Recognition of an ABM domain by a nanobody

The site on this ABM domain-containing protein poses a mixed chemical problem. Helices present aromatic rings, a nonpolar loop leads into a strand with available backbone groups, and charged side chains lie among them. A binder must cover the hydrophobic surface while compensating polar groups for the water they lose.

The target sequence is: MINIVAKITPNAALFTECKGRLQQMLQPTLAEPGCIRFELYEDLDQQCLFLIEKFASQAALDEHYQQPYVKEVFAFYESALALPVEINKLHMI

The starting nanobody is: DVQLVESGGGLVQPGGSLRLSCAASGFTSNVYFLGWFRQAPGKEREFIGTIEARDGRTWYAVSEKGRFTISRDNSKNTLYLQMNSLRPEDTAVYYCARTLFSDLSGPLIYWGQGTLVTVSS

Predicted complex (target, then binder):
Amino acid sequence: MINIVAKITPNAALFTECKGRLQQMLQPTLAEPGCIRFELYEDLDQQCLFLIEKFASQAALDEHYQQPYVKEVFAFYESALALPVEINKLHMI
Amino acid sequence: DVQLVESGGGLVQPGGSLRLSCAASGFTSNVYFLGWFRQAPGKEREFIGTIEARDGRTWYAVSEKGRFTISRDNSKNTLYLQMNSLRPEDTAVYYCARTLFSDLSGPLIYWGQGTLVTVSS
Repeated sequence: MINIVAKITPNAALFTECKGRLQQMLQPTLAEPGCIRFELYEDLDQQCLFLIEKFASQAALDEHYQQPYVKEVFAFYESALALPVEINKLHMI
Repeated sequence: DVQLVESGGGLVQPGGSLRLSCAASGFTSNVYFLGWFRQAPGKEREFIGTIEARDGRTWYAVSEKGRFTISRDNSKNTLYLQMNSLRPEDTAVYYCARTLFSDLSGPLIYWGQGTLVTVSS
């Protein structure tokens, strides 16, 4: 089980576009056999986005990263972020 | 295209020092991490440390604290690895990597070709 909290901090001018792109990624990600949880949240005070993710295995996460809809979002990140994506890999207690 | 070119590898005696360089190009912003990894023959690739390009903050693997220093030339897109007190077990191919993700894993890692460091009498 792989649990991830990702914090995405886009440039302020691109926040709405970034949110829309992440929203469009939700449905196809949830349809992946190895995806257990994939939820998008926003923090309007900090103008950042959070993804709450759970995948069955590292292999399932690697397959997710290879999907065309994920690669499109990652290509957008190359020029749209104010900070690198903060990745937190978590264990449930 | 993102390109990473390592240099500065070579033969060095135990106890010696060596400075590796990574010339980085093809980036459209300064929002990324640059890091060093190594792979000894028959071993998995091992994380050494990373630097955030924007603010210069560094993180090191616990096992390499105190001997290795990561730095960056502000006027160039060049990452450095200063290695001191080298030991035969530091013999490996050393790789530079770039990612947008804080844990230097996942999908957006770009790897250099590697530079060989041999520590031997």

All structures and effects on binding described here are computed predictions rather than measurements. Numbering is sequential along each chain and follows no antibody scheme, and every replacement is in the binder.

At the start, the binder's CDR3 lies along the target strand. Its L100 and S102 form backbone hydrogen bonds with target V85, and S102 also bonds to the backbone of target I87. Binder L100, F101, P107 and L108 cover the aromatic patch, while R98 and D103 form salt bridges with target E78 and K89, respectively. From CDR1, V31 and F33 rest against the target loop.

The first candidate combines R to N at position 54 with T to I at position 58, both in CDR2. The takeaway is that predicted binding improves, making this the best design so far. R54 donates a hydrogen bond to the backbone of target A82, whereas N54 only grazes target P84, and neither residue at 58 keeps a steady contact. These contacts do not explain the gain.

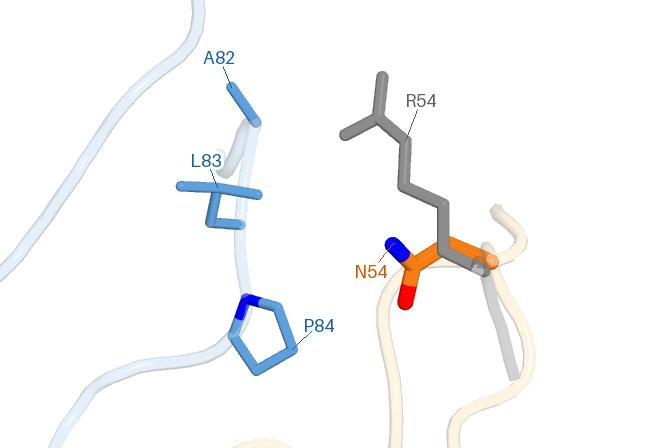
R to N at position 54 is shown near target A82, L83 and P84, with the old side chain gray, the new one orange and target residues blue. In every panel, a dashed line is a polar contact in that particular model; the text follows the consensus of the predictions, so the two can differ.

Carrying S to I at position 102 and P to S at position 107, the binder is predicted to be greatly impaired relative to the best design so far. No reliable pose emerges. The replacements may disturb the bonding of S102 to the target strand, the packing of P107 against target Y65 and F74, or both.

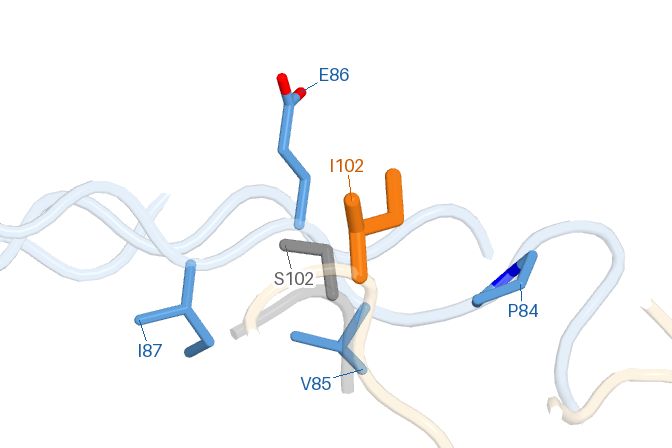
S to I at position 102 is shown with target P84, V85, E86 and I87.

After S to F at position 102 alone, the predicted affinity is far lower, and again the binder cannot be placed with confidence. Serine sits close against the backbone of target V85 and I87, and a phenyl ring probably cannot be accommodated in that arrangement.

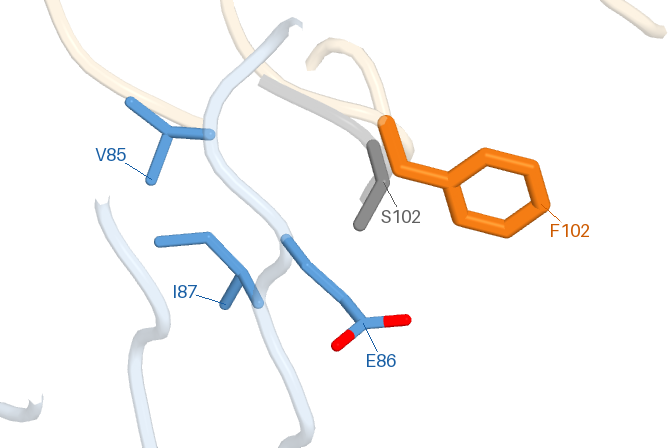
S to F at position 102 appears beside target V85, E86 and I87.

For L to I at position 100 with S to I at position 102, the result is that modelled binding deteriorates sharply. The pose is too uncertain to assign new contacts. L100 normally lies against target Y77 and E78, and isoleucine, which branches next to the backbone, may crowd the pairing with target V85 from either position.

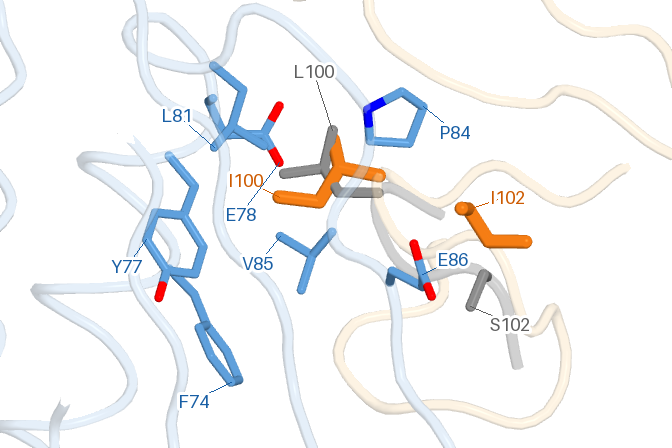
L to I at position 100 and S to I at position 102 are shown with target residues including Y77, E78 and V85.

With S to H at position 102 and L to N at position 108, the binder is expected to bind far more weakly than the best design so far. It finds no dependable placement. Histidine brings a ring to the strand contact, and asparagine removes a nonpolar partner of target F74, so either could contribute.

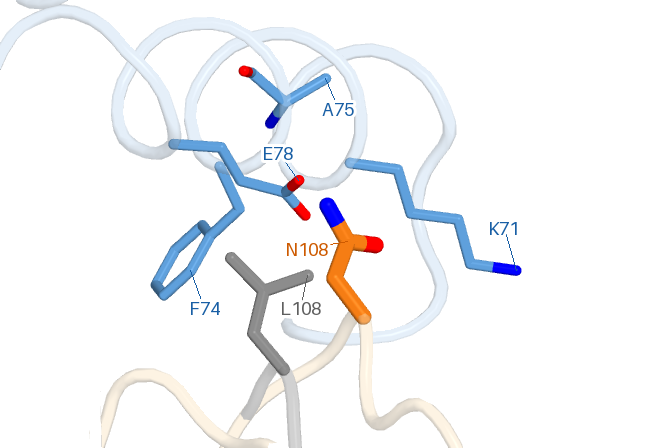
L to N at position 108 is shown near target K71, F74, A75 and E78.

After E to V at position 52 and L to Y at position 104, the predicted affinity is much higher, and both replacements are carried forward. E52 scarcely reaches target P84, but V52 packs against it. Position 104 makes no lasting contact before or after. Elsewhere, binder S29 and N54 gain hydrogen bonds to the backbones of target E78 and A82, respectively. A nonpolar group plausibly suits the proline ring better than a carboxylate, which is costly to strip of water, although the paired change leaves the credit unassigned.

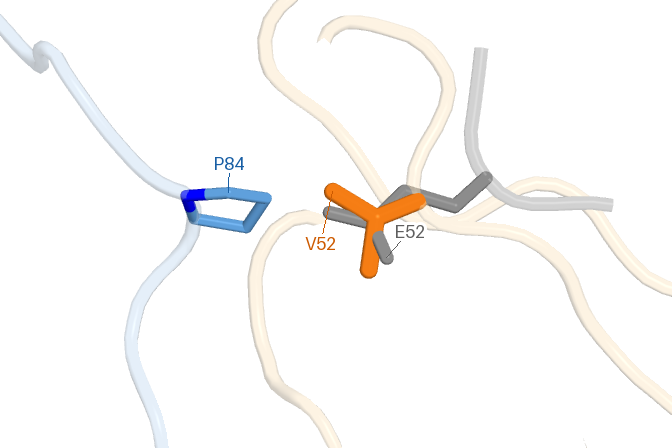
E to V at position 52 is shown beside target P84.

The takeaway for T to S at position 99 is that predicted binding improves, and this candidate becomes the best design so far. Neither side chain steadily touches the target, and binder T28 and S29 lose their hydrogen bonds to the backbone of target E78. The contacts do not account for the gain, though removing a methyl group might help CDR3 settle.

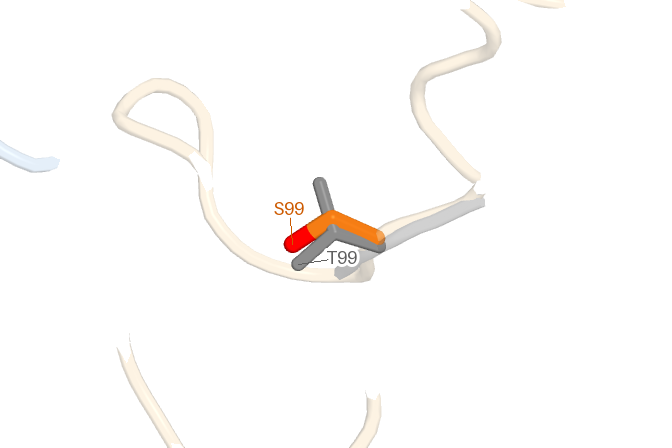
T to S at position 99 is shown with no target residue near enough to draw.

Carrying S to N at position 102 and G to Y at position 106, the binder is impaired in modelled binding against this new standard. N102 keeps the hydrogen bonds of serine and adds packing against target E86 and I87. Where glycine only brushes target Y65, Y106 bonds to it and lies against both it and target I87. Binder F101, however, loses a contact it has by now made with Y65, suggesting that new contacts can displace useful ones.

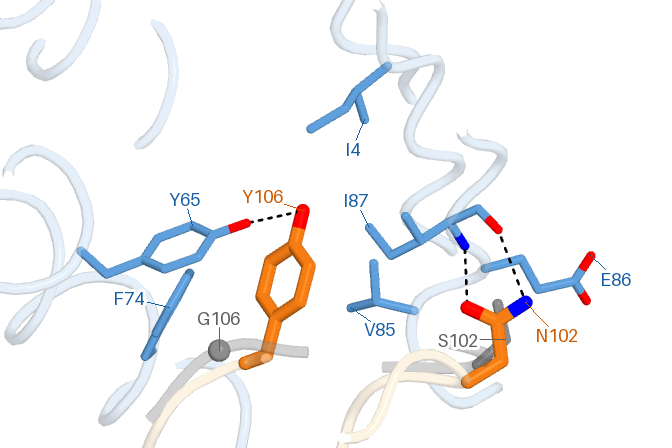
S to N at position 102 and G to Y at position 106 are shown with target residues including Y65, E86 and I87.

After N to M at position 54 and F to M at position 101, the computed affinity is about the same, and neither replacement is kept. M54 exchanges the bond to target A82 for packing against target L83. M101 retains target Y65, F74, V85 and I87 but loses Y77, while binder P107 gains target K71. Flexible methionine may substitute for much of the ring, or the two effects may cancel.

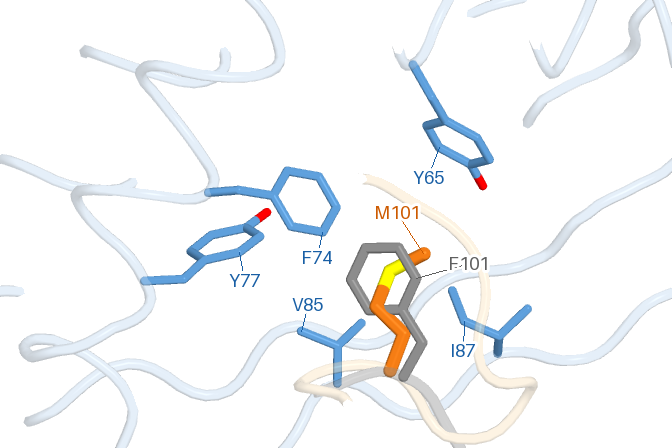
F to M at position 101 is shown among target Y65, F74, Y77, V85 and I87.

For Y to F at position 32, in CDR1, predicted binding holds steady, and tyrosine stays. Either ring makes only glancing contact with target P84, so the hydroxyl group appears to contribute little.

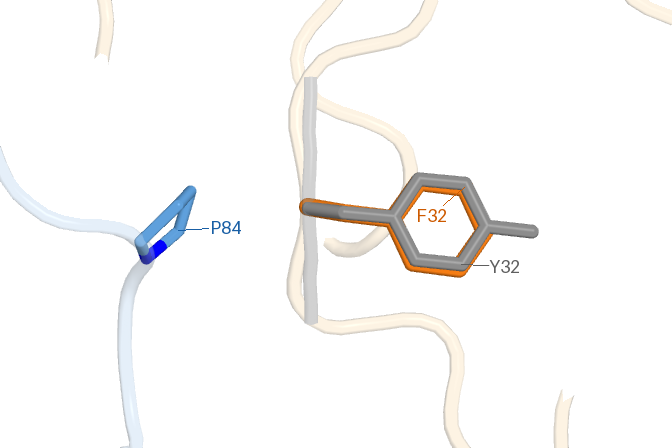
Y to F at position 32 is shown near target P84.

Bearing V to I at position 31 and S to V at position 102, the binder falls far below the best design so far in predicted binding. No trustworthy pose remains. V31 fits against target L81 through P84, where an extra carbon might intrude, and valine at 102 swaps a small polar group for a branched hydrocarbon. Their effects cannot be separated.

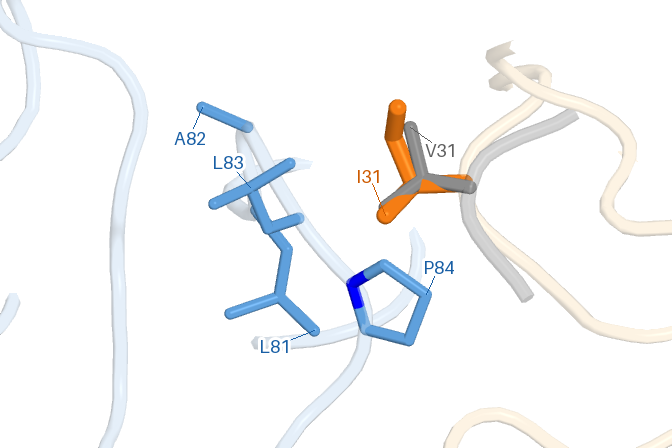
V to I at position 31 appears with target L81, A82, L83 and P84.

After S to P at position 102 and P to A at position 107, the expected affinity is much lower. P102 touches target I87 but loses the hydrogen bonds to the strand, consistent with proline having no backbone NH to donate. A107 meets target K71 instead of Y65 and F74. The disruption spreads, as binder L100 loses its bond to target V85, N54 trades its bond to target A82 for packing against P84, and D103 no longer rests on target I87.

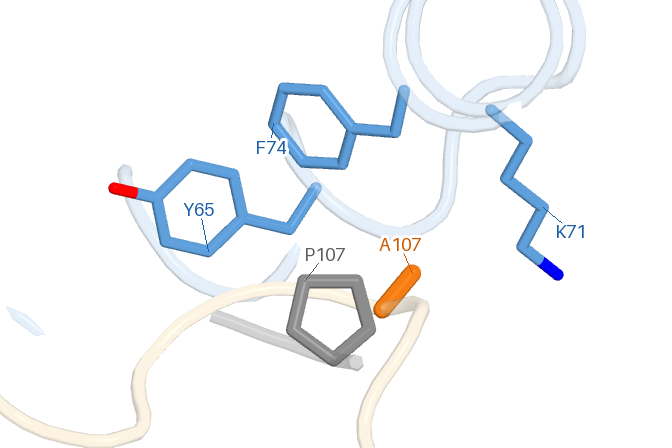
P to A at position 107 is shown with target Y65, K71 and F74.

The result for N to W at position 54 with S to F at position 105 is that computed binding deteriorates greatly. W54 covers target L83 and P84 instead of bonding to A82. F105 lacks even the faint contact of serine with target Y65, and binder F101 also loses that tyrosine. Either bulky ring could be shifting the loops.

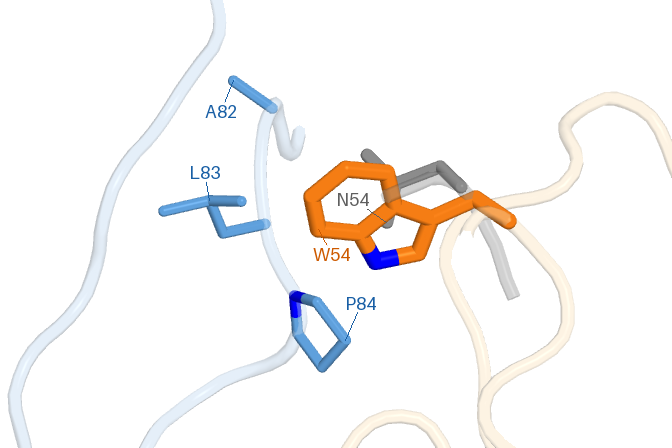
N to W at position 54 is shown beside target A82, L83 and P84.

Carrying V to Y at position 31 and R to H at position 98, the binder is severely impaired in predicted binding relative to the best design so far. Y31 keeps target L81, A82 and L83 but loses P84. H98, shorter than arginine and mostly neutral, gives up the salt bridge to target E78 and finds no steady partner. Both losses may matter.

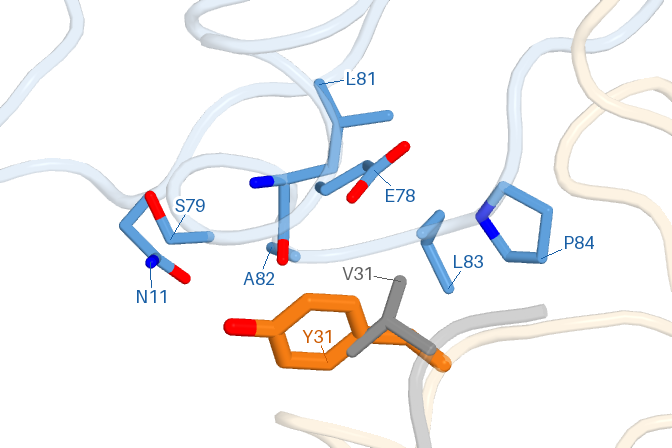
V to Y at position 31 is shown with target residues including L81, A82, L83 and P84.

After N to T at position 54, the modelled affinity is essentially the same, so asparagine is retained. T54 leans on target L83 in place of bonding to A82, and binder L100 gains contact with target P84. Modest packing can apparently compensate for this hydrogen bond.

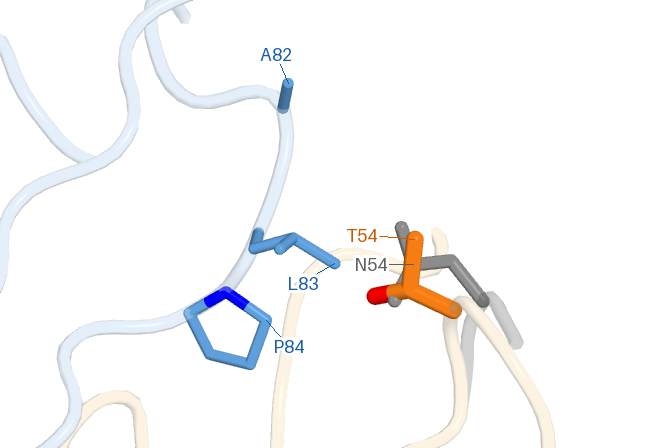
N to T at position 54 appears near target A82, L83 and P84.

The takeaway for N to D at position 54 is that predicted binding deteriorates. The bond to the backbone of target A82 dwindles to a marginal contact. Aspartate resembles asparagine in shape but cannot donate to a carbonyl, and its charge probably prevents the compensating nonpolar packing open to threonine.

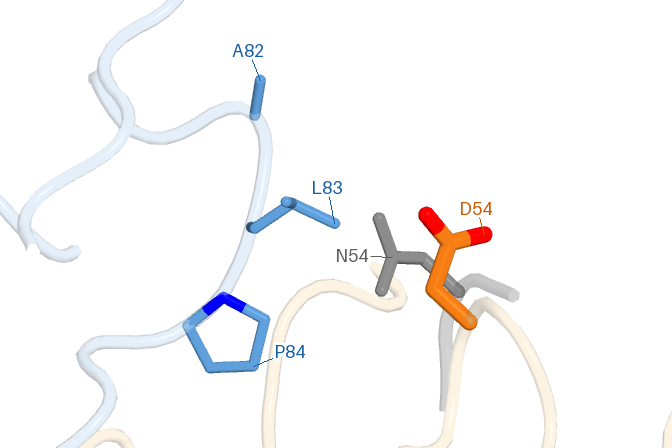
N to D at position 54 is shown with target A82, L83 and P84.

With R to H at position 98 and F to W at position 101, the binder is predicted to be far weaker than the best design so far. The salt bridge to target E78 disappears again. W101 keeps target F74, V85 and I87 but loses Y65 and Y77, while binder L100 picks up target P84. Both candidates with H98 fare badly, which implicates the salt bridge without isolating it.

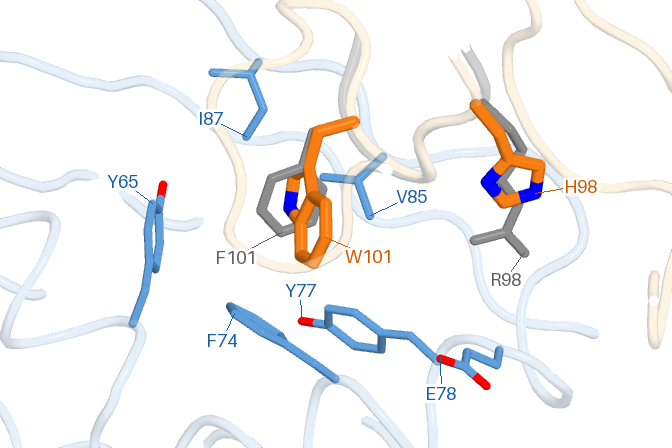
F to W at position 101 and R to H at position 98 are shown with target Y65, F74, Y77, E78, V85 and I87.

After S to D at position 102 and I to A at position 109, the predicted affinity is far lower. D102 preserves the hydrogen bonds to the strand but presses its negative charge close to target E86, making repulsion a likely cause. Neither residue at 109 steadily contacts the target, although an effect on loop shape remains possible.

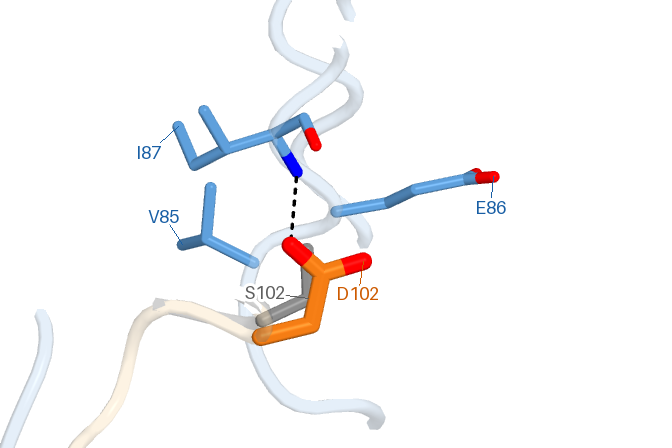
S to D at position 102 is shown beside target V85, E86 and I87.

The best design overall carries R to N at position 54, T to I at position 58, E to V at position 52, L to Y at position 104 and T to S at position 99. Its interface is modelled with confidence, and it is predicted to bind far better than the starting nanobody.

Its sequence is: DVQLVESGGGLVQPGGSLRLSCAASGFTSNVYFLGWFRQAPGKEREFIGTIVANDGRIWYAVSEKGRFTISRDNSKNTLYLQMNSLRPEDTAVYYCARSLFSDYSGPLIYWGQGTLVTVSS

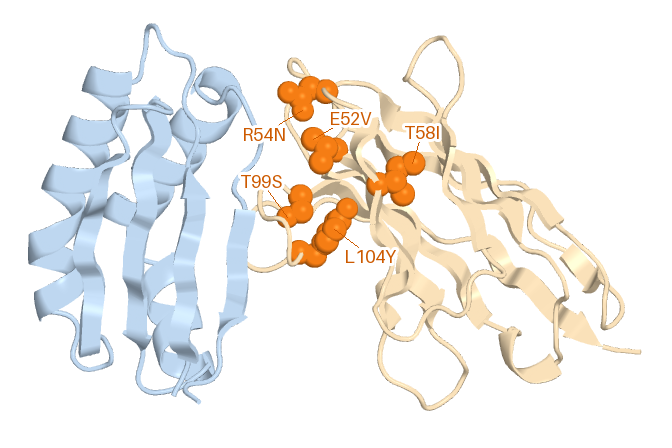
The whole final complex is shown with the target pale blue, the binder pale orange and the side chains that differ from the start as orange spheres.

For this target, the predictions favor a CDR3 that pairs its backbone with target V85 through L100 and S102. They favor nonpolar side chains over target Y65, F74 and Y77, supplied here by L100, F101, P107 and L108, along with complementary charges, R98 for target E78 and D103 for target K89. Against the target loop, the favored design offers hydrophobic V31, F33 and V52 and a modest neutral residue at 54, where asparagine and threonine serve about equally. Serine is preferred to threonine at 99, despite making no steady contact.

The predictions argue most consistently against replacing the small, polar S102, since every candidate that does so fares worse, although only phenylalanine is tested alone. They also disfavor aspartate at 54 and, on the evidence of paired replacements, a negative charge beside target P84 or E86, the loss of R98, and bulky additions that cost binder F101 its contact with target Y65.